Client: The target is a bacterial Lon protease-like protein: MHPSTGALLRYFEHDHLPAKLETVSVKFYQLANSLAVMLPNGPETTVALRKLLEAKDAAVRSALDLDESGAK

The starting nanobody, numbered sequentially, is: EVQLLESGGGEVQPGGSLRLSCAASGFTFSYYFMSWYRQAPGKQREWVSTISFDGGTYYAESVKGRFTISRDNAKNTLYLQMSSLRAEDTAVYYCAKVLFVVNMKDESNVGYWGQGTLVTVKP

Consultant: All structures and outcomes here are predictions, with no experiments behind them.

Client: Would p.Tyr32Gln/p.Phe53Ser/p.Val98Tyr hurt how this binder sticks to the target?

Consultant: Yes, it's predicted to hurt badly. In the starting design, our baseline, binder Tyr32 hydrogen-bonds to target Glu22 and rests against target Tyr29, while binder Phe53 lies on target Gln30. The mutant cannot be placed reliably, so lost rings and added bulk at 98 are both suspects.

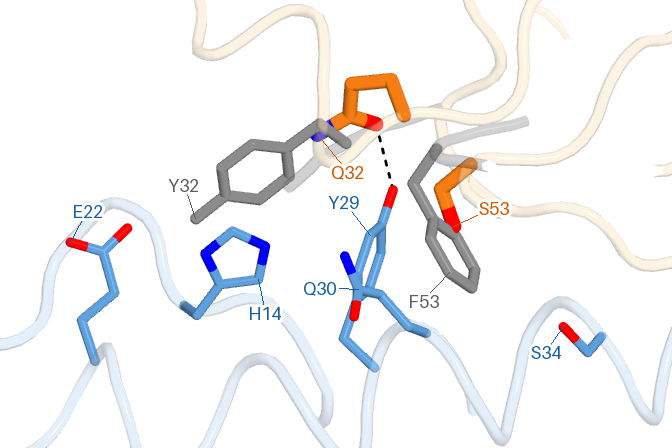
Edits p.Tyr32Gln/p.Phe53Ser near target Glu22, Tyr29 and Gln30, with old side chains gray, new ones orange and target residues blue. Each close-up shows one of several predicted models, with close polar atoms joined by dashes; some don't hold up in repeat predictions, and the text doesn't count them.

Client: Any binding penalty from p.Phe33Asp/p.Phe53Leu/p.Leu99Tyr?

Consultant: Yes, a large predicted penalty, with no dependable binding geometry. The baseline's Phe33 covers target Tyr29 and Asn33. Burying a charged aspartate there could be costly, though that edit isn't isolated.

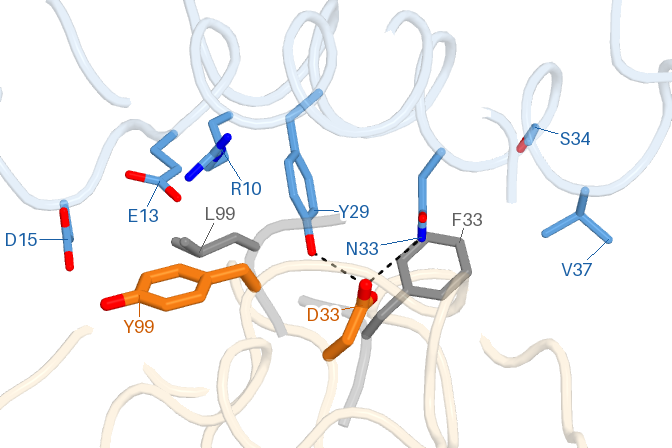
Edits p.Phe33Asp/p.Leu99Tyr near target Glu13, Tyr29 and Asn33.

Client: True or false: p.Thr28Leu/p.Phe33Ala/p.Leu99Lys would outperform the baseline.

Consultant: False, it's expected to underperform. Binder Thr28 only grazes target Glu22, whereas alanine at 33 removes an interface ring. Lysine might suit target Glu13, but the mutant's placement is too uncertain to tell.

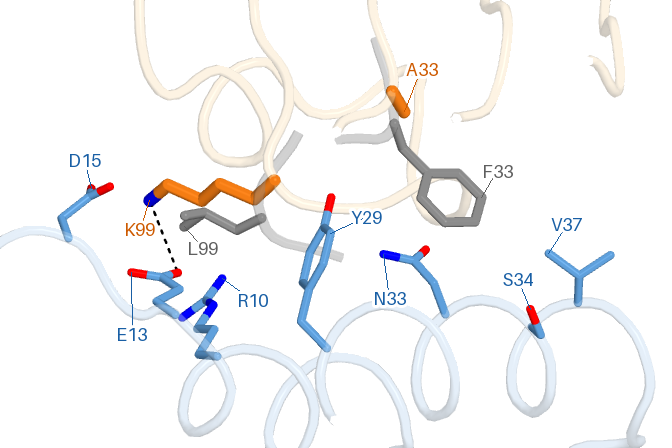
Edits p.Phe33Ala/p.Leu99Lys near target Glu13, Tyr29 and Asn33.

Client: Does p.Tyr58Phe/p.Leu99Ile/p.Val102Ser lose or gain affinity?

Consultant: Neither, as modelled, so the baseline stays. Binder Phe58 still meets target Val37, suggesting the hydroxyl is dispensable, and binder Ile99 still meets target Glu13. Serine at 102 trades target Gly6 and Leu9 for Met1.

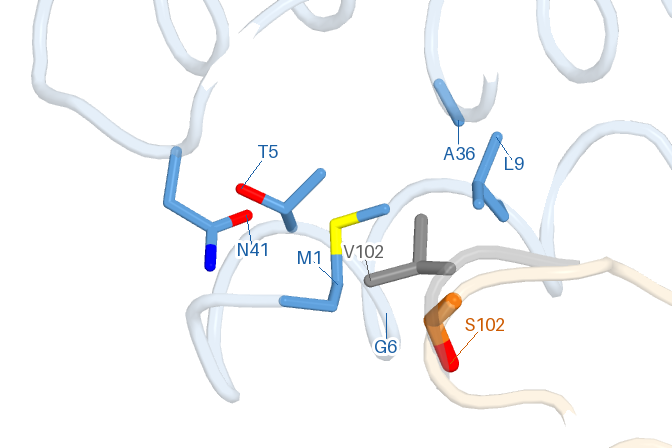
Edit p.Val102Ser near target Met1, Gly6 and Leu9.

Client: Does p.Tyr32Gln/p.Phe33Tyr/p.Phe53Arg help or hurt?

Consultant: It hurts greatly in the prediction, and no trustworthy complex emerges. Flexible polar chains may poorly replace the rings against target Tyr29 and Gln30, though the extra hydroxyl at binder position 33 could also matter.

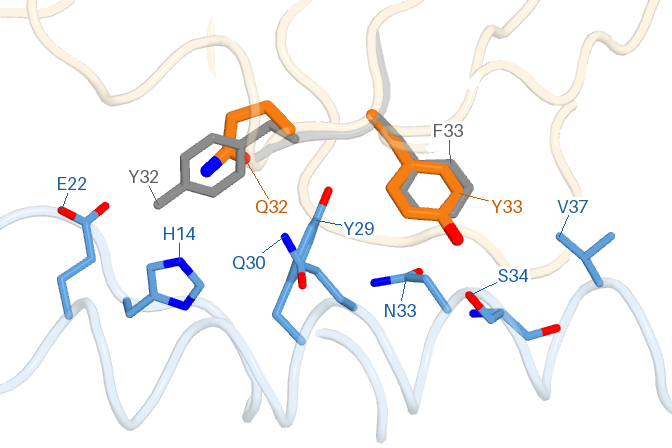
Edits p.Tyr32Gln/p.Phe33Tyr laid onto the baseline's pose, near target Glu22, Tyr29 and Asn33.

Client: Would p.Gly56Thr/p.Leu99Arg/p.Phe100Asn hurt binding?

Consultant: No, it's actually predicted to help, and this mutant becomes the baseline. Binder Arg99 keeps leucine's contact with target Glu13 and adds a salt bridge to it, plus a backbone hydrogen bond to target Tyr29. Arginine's long, positively tipped chain plausibly suits that acidic spot. Binder Asn100 keeps only target Leu9 of phenylalanine's partners, binder Thr56 makes no lasting contact, and backbone bonds from binder Phe33, Val98 and Ser108 disappear. No single edit can take the credit.

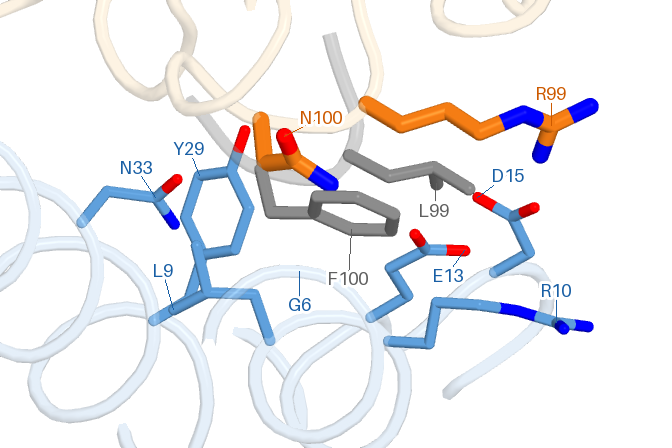
Edits p.Leu99Arg/p.Phe100Asn near target Leu9, Arg10, Glu13 and Tyr29.

Client: Any penalty from p.Phe33Tyr/p.Phe53Leu/p.Asn100Val?

Consultant: Yes, a predicted penalty. The edited positions keep their partners, but binder Tyr32 loses target Glu22 and Tyr29, and binder Tyr31 shifts its backbone bond from target Gln30 to His14. The cost may lie in that rearrangement of the CDR1 loop.

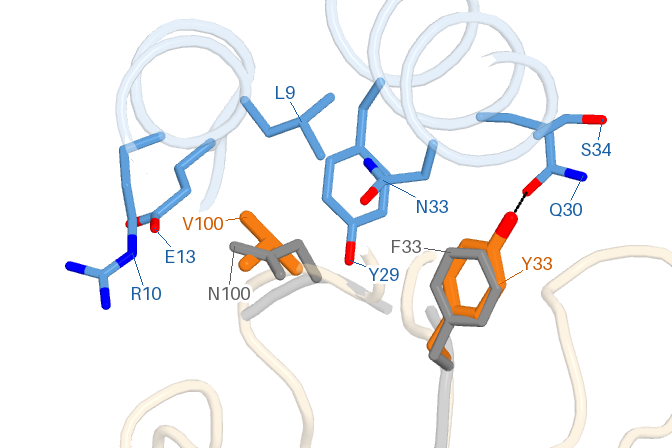
Edits p.Phe33Tyr/p.Asn100Val near target Leu9, Tyr29 and Asn33.

Client: True or false: p.Tyr31Asn/p.Phe53Ser/p.Val98Pro would beat the baseline.

Consultant: False, it's computed to fall far short, without a credible docked arrangement. Small polar residues replace the rings lying on target Glu22, Val26 and Gln30, and proline restricts the binder's CDR3 backbone. Either could be responsible.

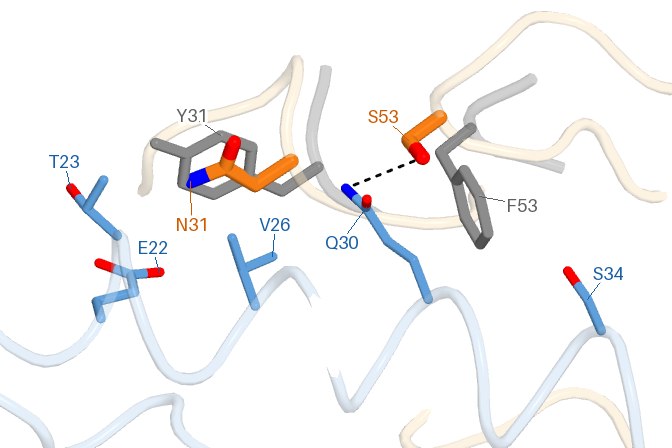
Edits p.Tyr31Asn/p.Phe53Ser near target Glu22, Val26 and Gln30.

Client: Does p.Asn103Arg/p.Met104Ile/p.Lys105Asp lose or gain affinity?

Consultant: It gains a great deal of predicted affinity and becomes the baseline. None of these positions touches the target consistently, before or after, so their contacts don't explain it. Elsewhere, binder Tyr31 reaches target His14, binder Phe33 reaches target Val37, and binder Asn100 hydrogen-bonds to target Glu13, although binder Tyr32 loses hydrogen bonds. The edits may reshape CDR3 and reseat the binder.

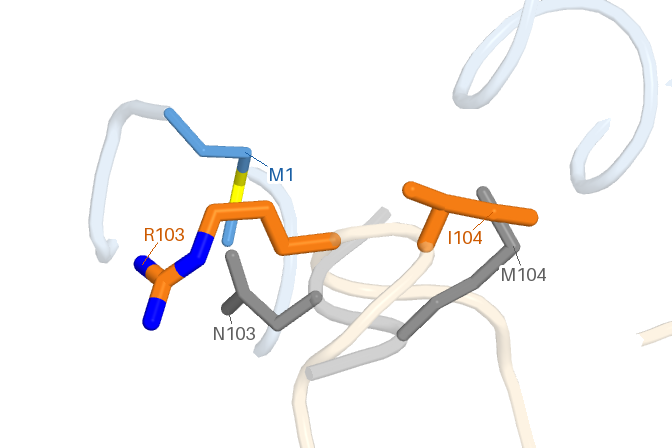
Edits p.Asn103Arg/p.Met104Ile with target Met1, the old binder laid onto the new pose.

Client: Does p.Phe33Asp/p.Arg99Thr/p.Asn100Phe help or hurt?

Consultant: It's predicted to hurt severely, leaving no reliable pose. The baseline's Asn100 hydrogen-bonds to target Glu13 and Asn33, which a phenylalanine side chain cannot do. The binder also gives up arginine's reach and puts a charge where Phe33 meets the target's hydrophobic Val37, so blame may be shared.

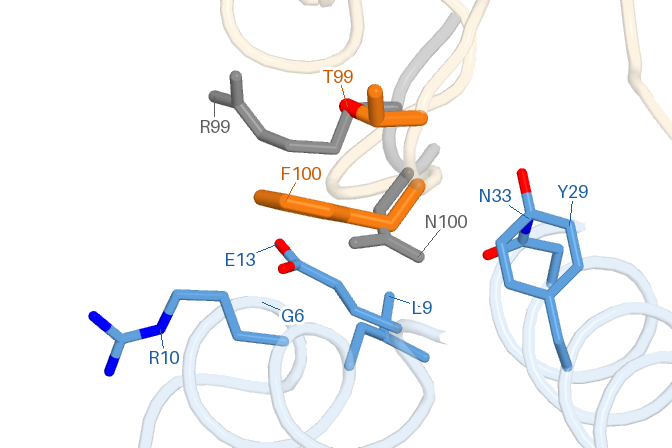
Edits p.Arg99Thr/p.Asn100Phe near target Arg10, Glu13 and Asn33.

Client: Would p.Tyr58Ile/p.Asn100Ser/p.Val101Phe weaken binding?

Consultant: Yes, a steep drop is predicted. Binder Ile58 loses hold of target Val37, although binder Phe101 still touches it. Binder Ser100 merely brushes target Asn33, perhaps being too short to reproduce asparagine's hydrogen bonds.

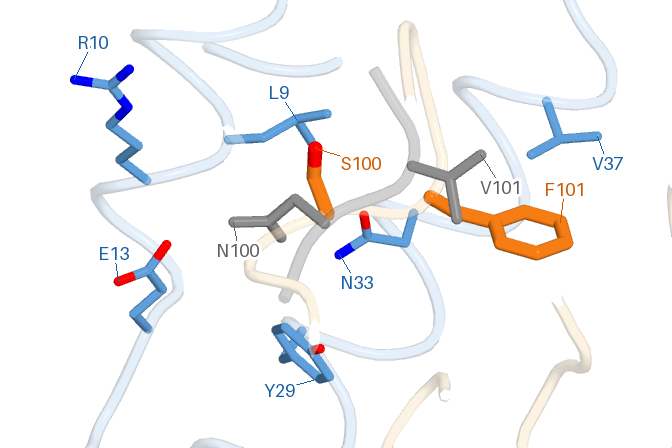
Edits p.Asn100Ser/p.Val101Phe near target Glu13, Asn33 and Val37.

Client: Any binding cost to p.Tyr32Val/p.Tyr58Phe/p.Asn100Ser?

Consultant: Yes, a modelled cost. Binder Val32 keeps target Tyr29 but misses His14, and serine at 100 again lacks the hydrogen bonds. Binder Phe58 holds target Val37 as tyrosine does. A salt bridge gained between binder Lys97 and target Asp15 apparently doesn't compensate.

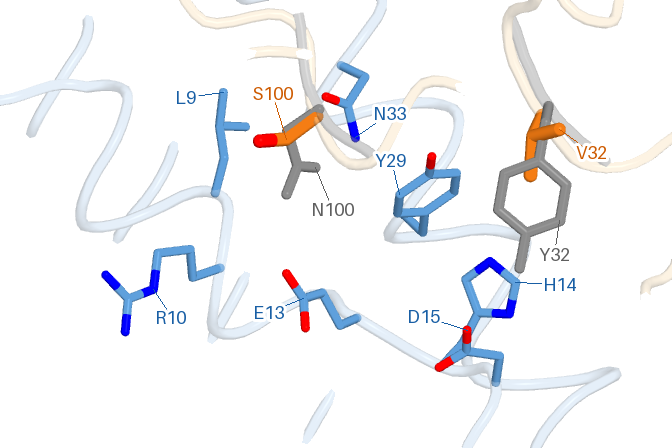
Edits p.Tyr32Val/p.Asn100Ser near target Glu13, His14, Tyr29 and Asn33.

Client: True or false: p.Tyr31Trp/p.Arg99Val/p.Asn100Gln would outperform the baseline.

Consultant: False, it's expected to do much worse. Binder Trp31 exchanges target His14 for Thr23. Valine at 99 loses target Arg10 and the backbone bond to target Tyr29. Glutamine at 100 bonds to the target's Arg10 backbone instead of Glu13 and Asn33, hinting that the amide's reach matters.

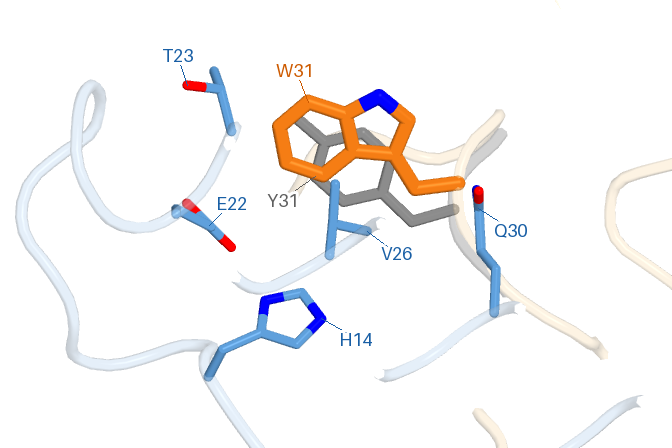
Edit p.Tyr31Trp near target His14, Glu22, Thr23 and Val26.

Client: Is affinity lost or gained with p.Tyr31Ile/p.Phe33Met/p.Arg103Asn?

Consultant: Lost, by prediction. Binder Ile31 picks up target Tyr29 but drops His14 and Glu22, and binder Tyr32 also leaves that histidine. Binder Met33 preserves phenylalanine's contacts, and binder Asn103 just skims target Asn41. Uncovering the histidine is one possible cause.

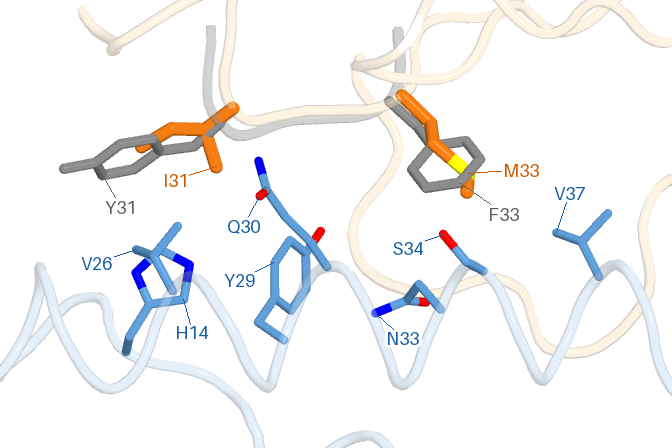
Edits p.Tyr31Ile/p.Phe33Met near target His14, Val26, Asn33 and Val37.

Client: Does p.Arg99Pro/p.Val102Ala/p.Arg103Asn help or hurt?

Consultant: It hurts predicted binding sharply. Binder Pro99 keeps target Glu13 and Tyr29 but loses Arg10, while binder Ala102 settles on target Gly6. Binder Tyr31, Phe33 and Asn100 lose interactions with target His14, Val37 and Asn33, respectively, so an altered CDR3 may shift the whole interface.

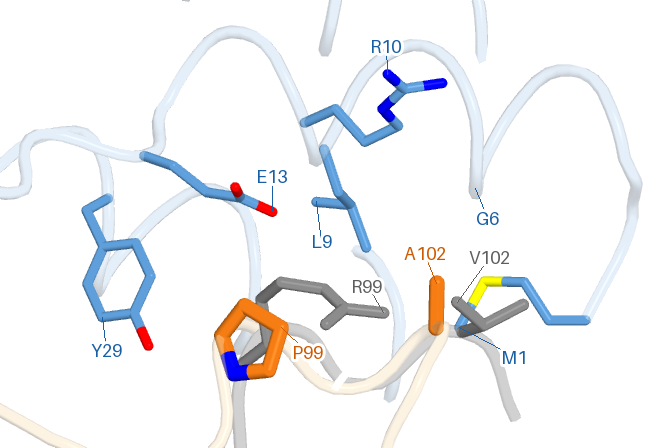
Edits p.Arg99Pro/p.Val102Ala near target Gly6, Arg10 and Glu13.

Client: Would p.Tyr31His/p.Tyr32Phe/p.Tyr58Phe hurt how the binder sticks?

Consultant: Yes, it's predicted to hurt. Both phenylalanines retain the tyrosines' packing, whereas the binder's smaller His31 loses target His14 and Glu22. That points toward position 31 without proving it.

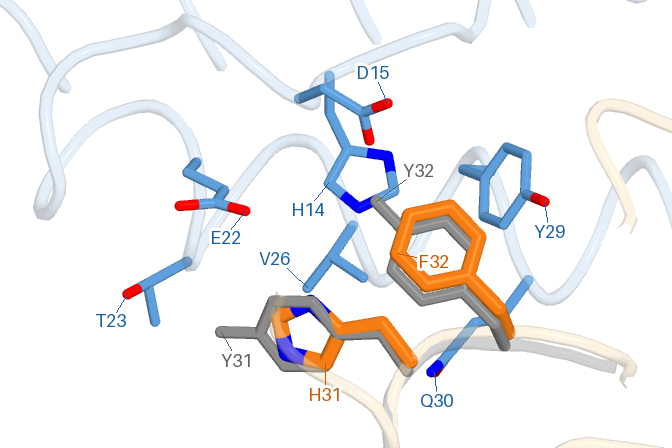
Edits p.Tyr31His/p.Tyr32Phe near target His14, Glu22, Val26 and Tyr29.

Client: Which design comes out best?

Consultant: The one combining p.Gly56Thr/p.Leu99Arg/p.Phe100Asn with p.Asn103Arg/p.Met104Ile/p.Lys105Asp. It's predicted to bind far better than the start, with moderate confidence in its interface: EVQLLESGGGEVQPGGSLRLSCAASGFTFSYYFMSWYRQAPGKQREWVSTISFDGTTYYAESVKGRFTISRDNAKNTLYLQMSSLRAEDTAVYYCAKVRNVVRIDDESNVGYWGQGTLVTVKP

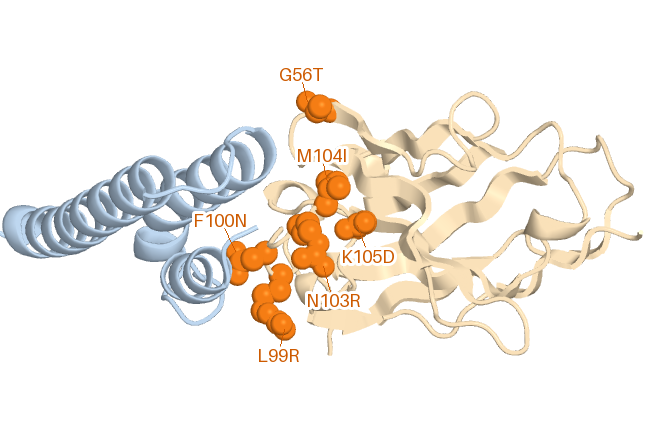
The final complex, target pale blue and binder pale orange, with side chains that differ from the start as orange spheres.

Client: What does this target want from a binder?

Consultant: The predictions favor aromatic rings along the target helix from Glu22 to Val37. Binder Tyr31 covers target Glu22 and Val26, binder Tyr32 covers target Tyr29, and both reach the target's loop residue His14. Binder Phe33 meets target Asn33 and Val37, and binder Phe53 meets target Gln30. At binder position 58, either tyrosine or phenylalanine maintains contact with target Val37.

In the binder's CDR3, they favor a long Arg99 beside target Glu13, a short amide at 100 to hydrogen-bond with target Glu13 and Asn33, and a compact, hydrophobic Val101 against target Val37. Binder Arg103, Ile104 and Asp105 are favored as a group, probably acting indirectly.

They disfavor mutants that strip rings from binder positions 31, 32, 33 or 53, or that replace Arg99 or Asn100. Because the edits come in groups, each single-position preference remains an inference.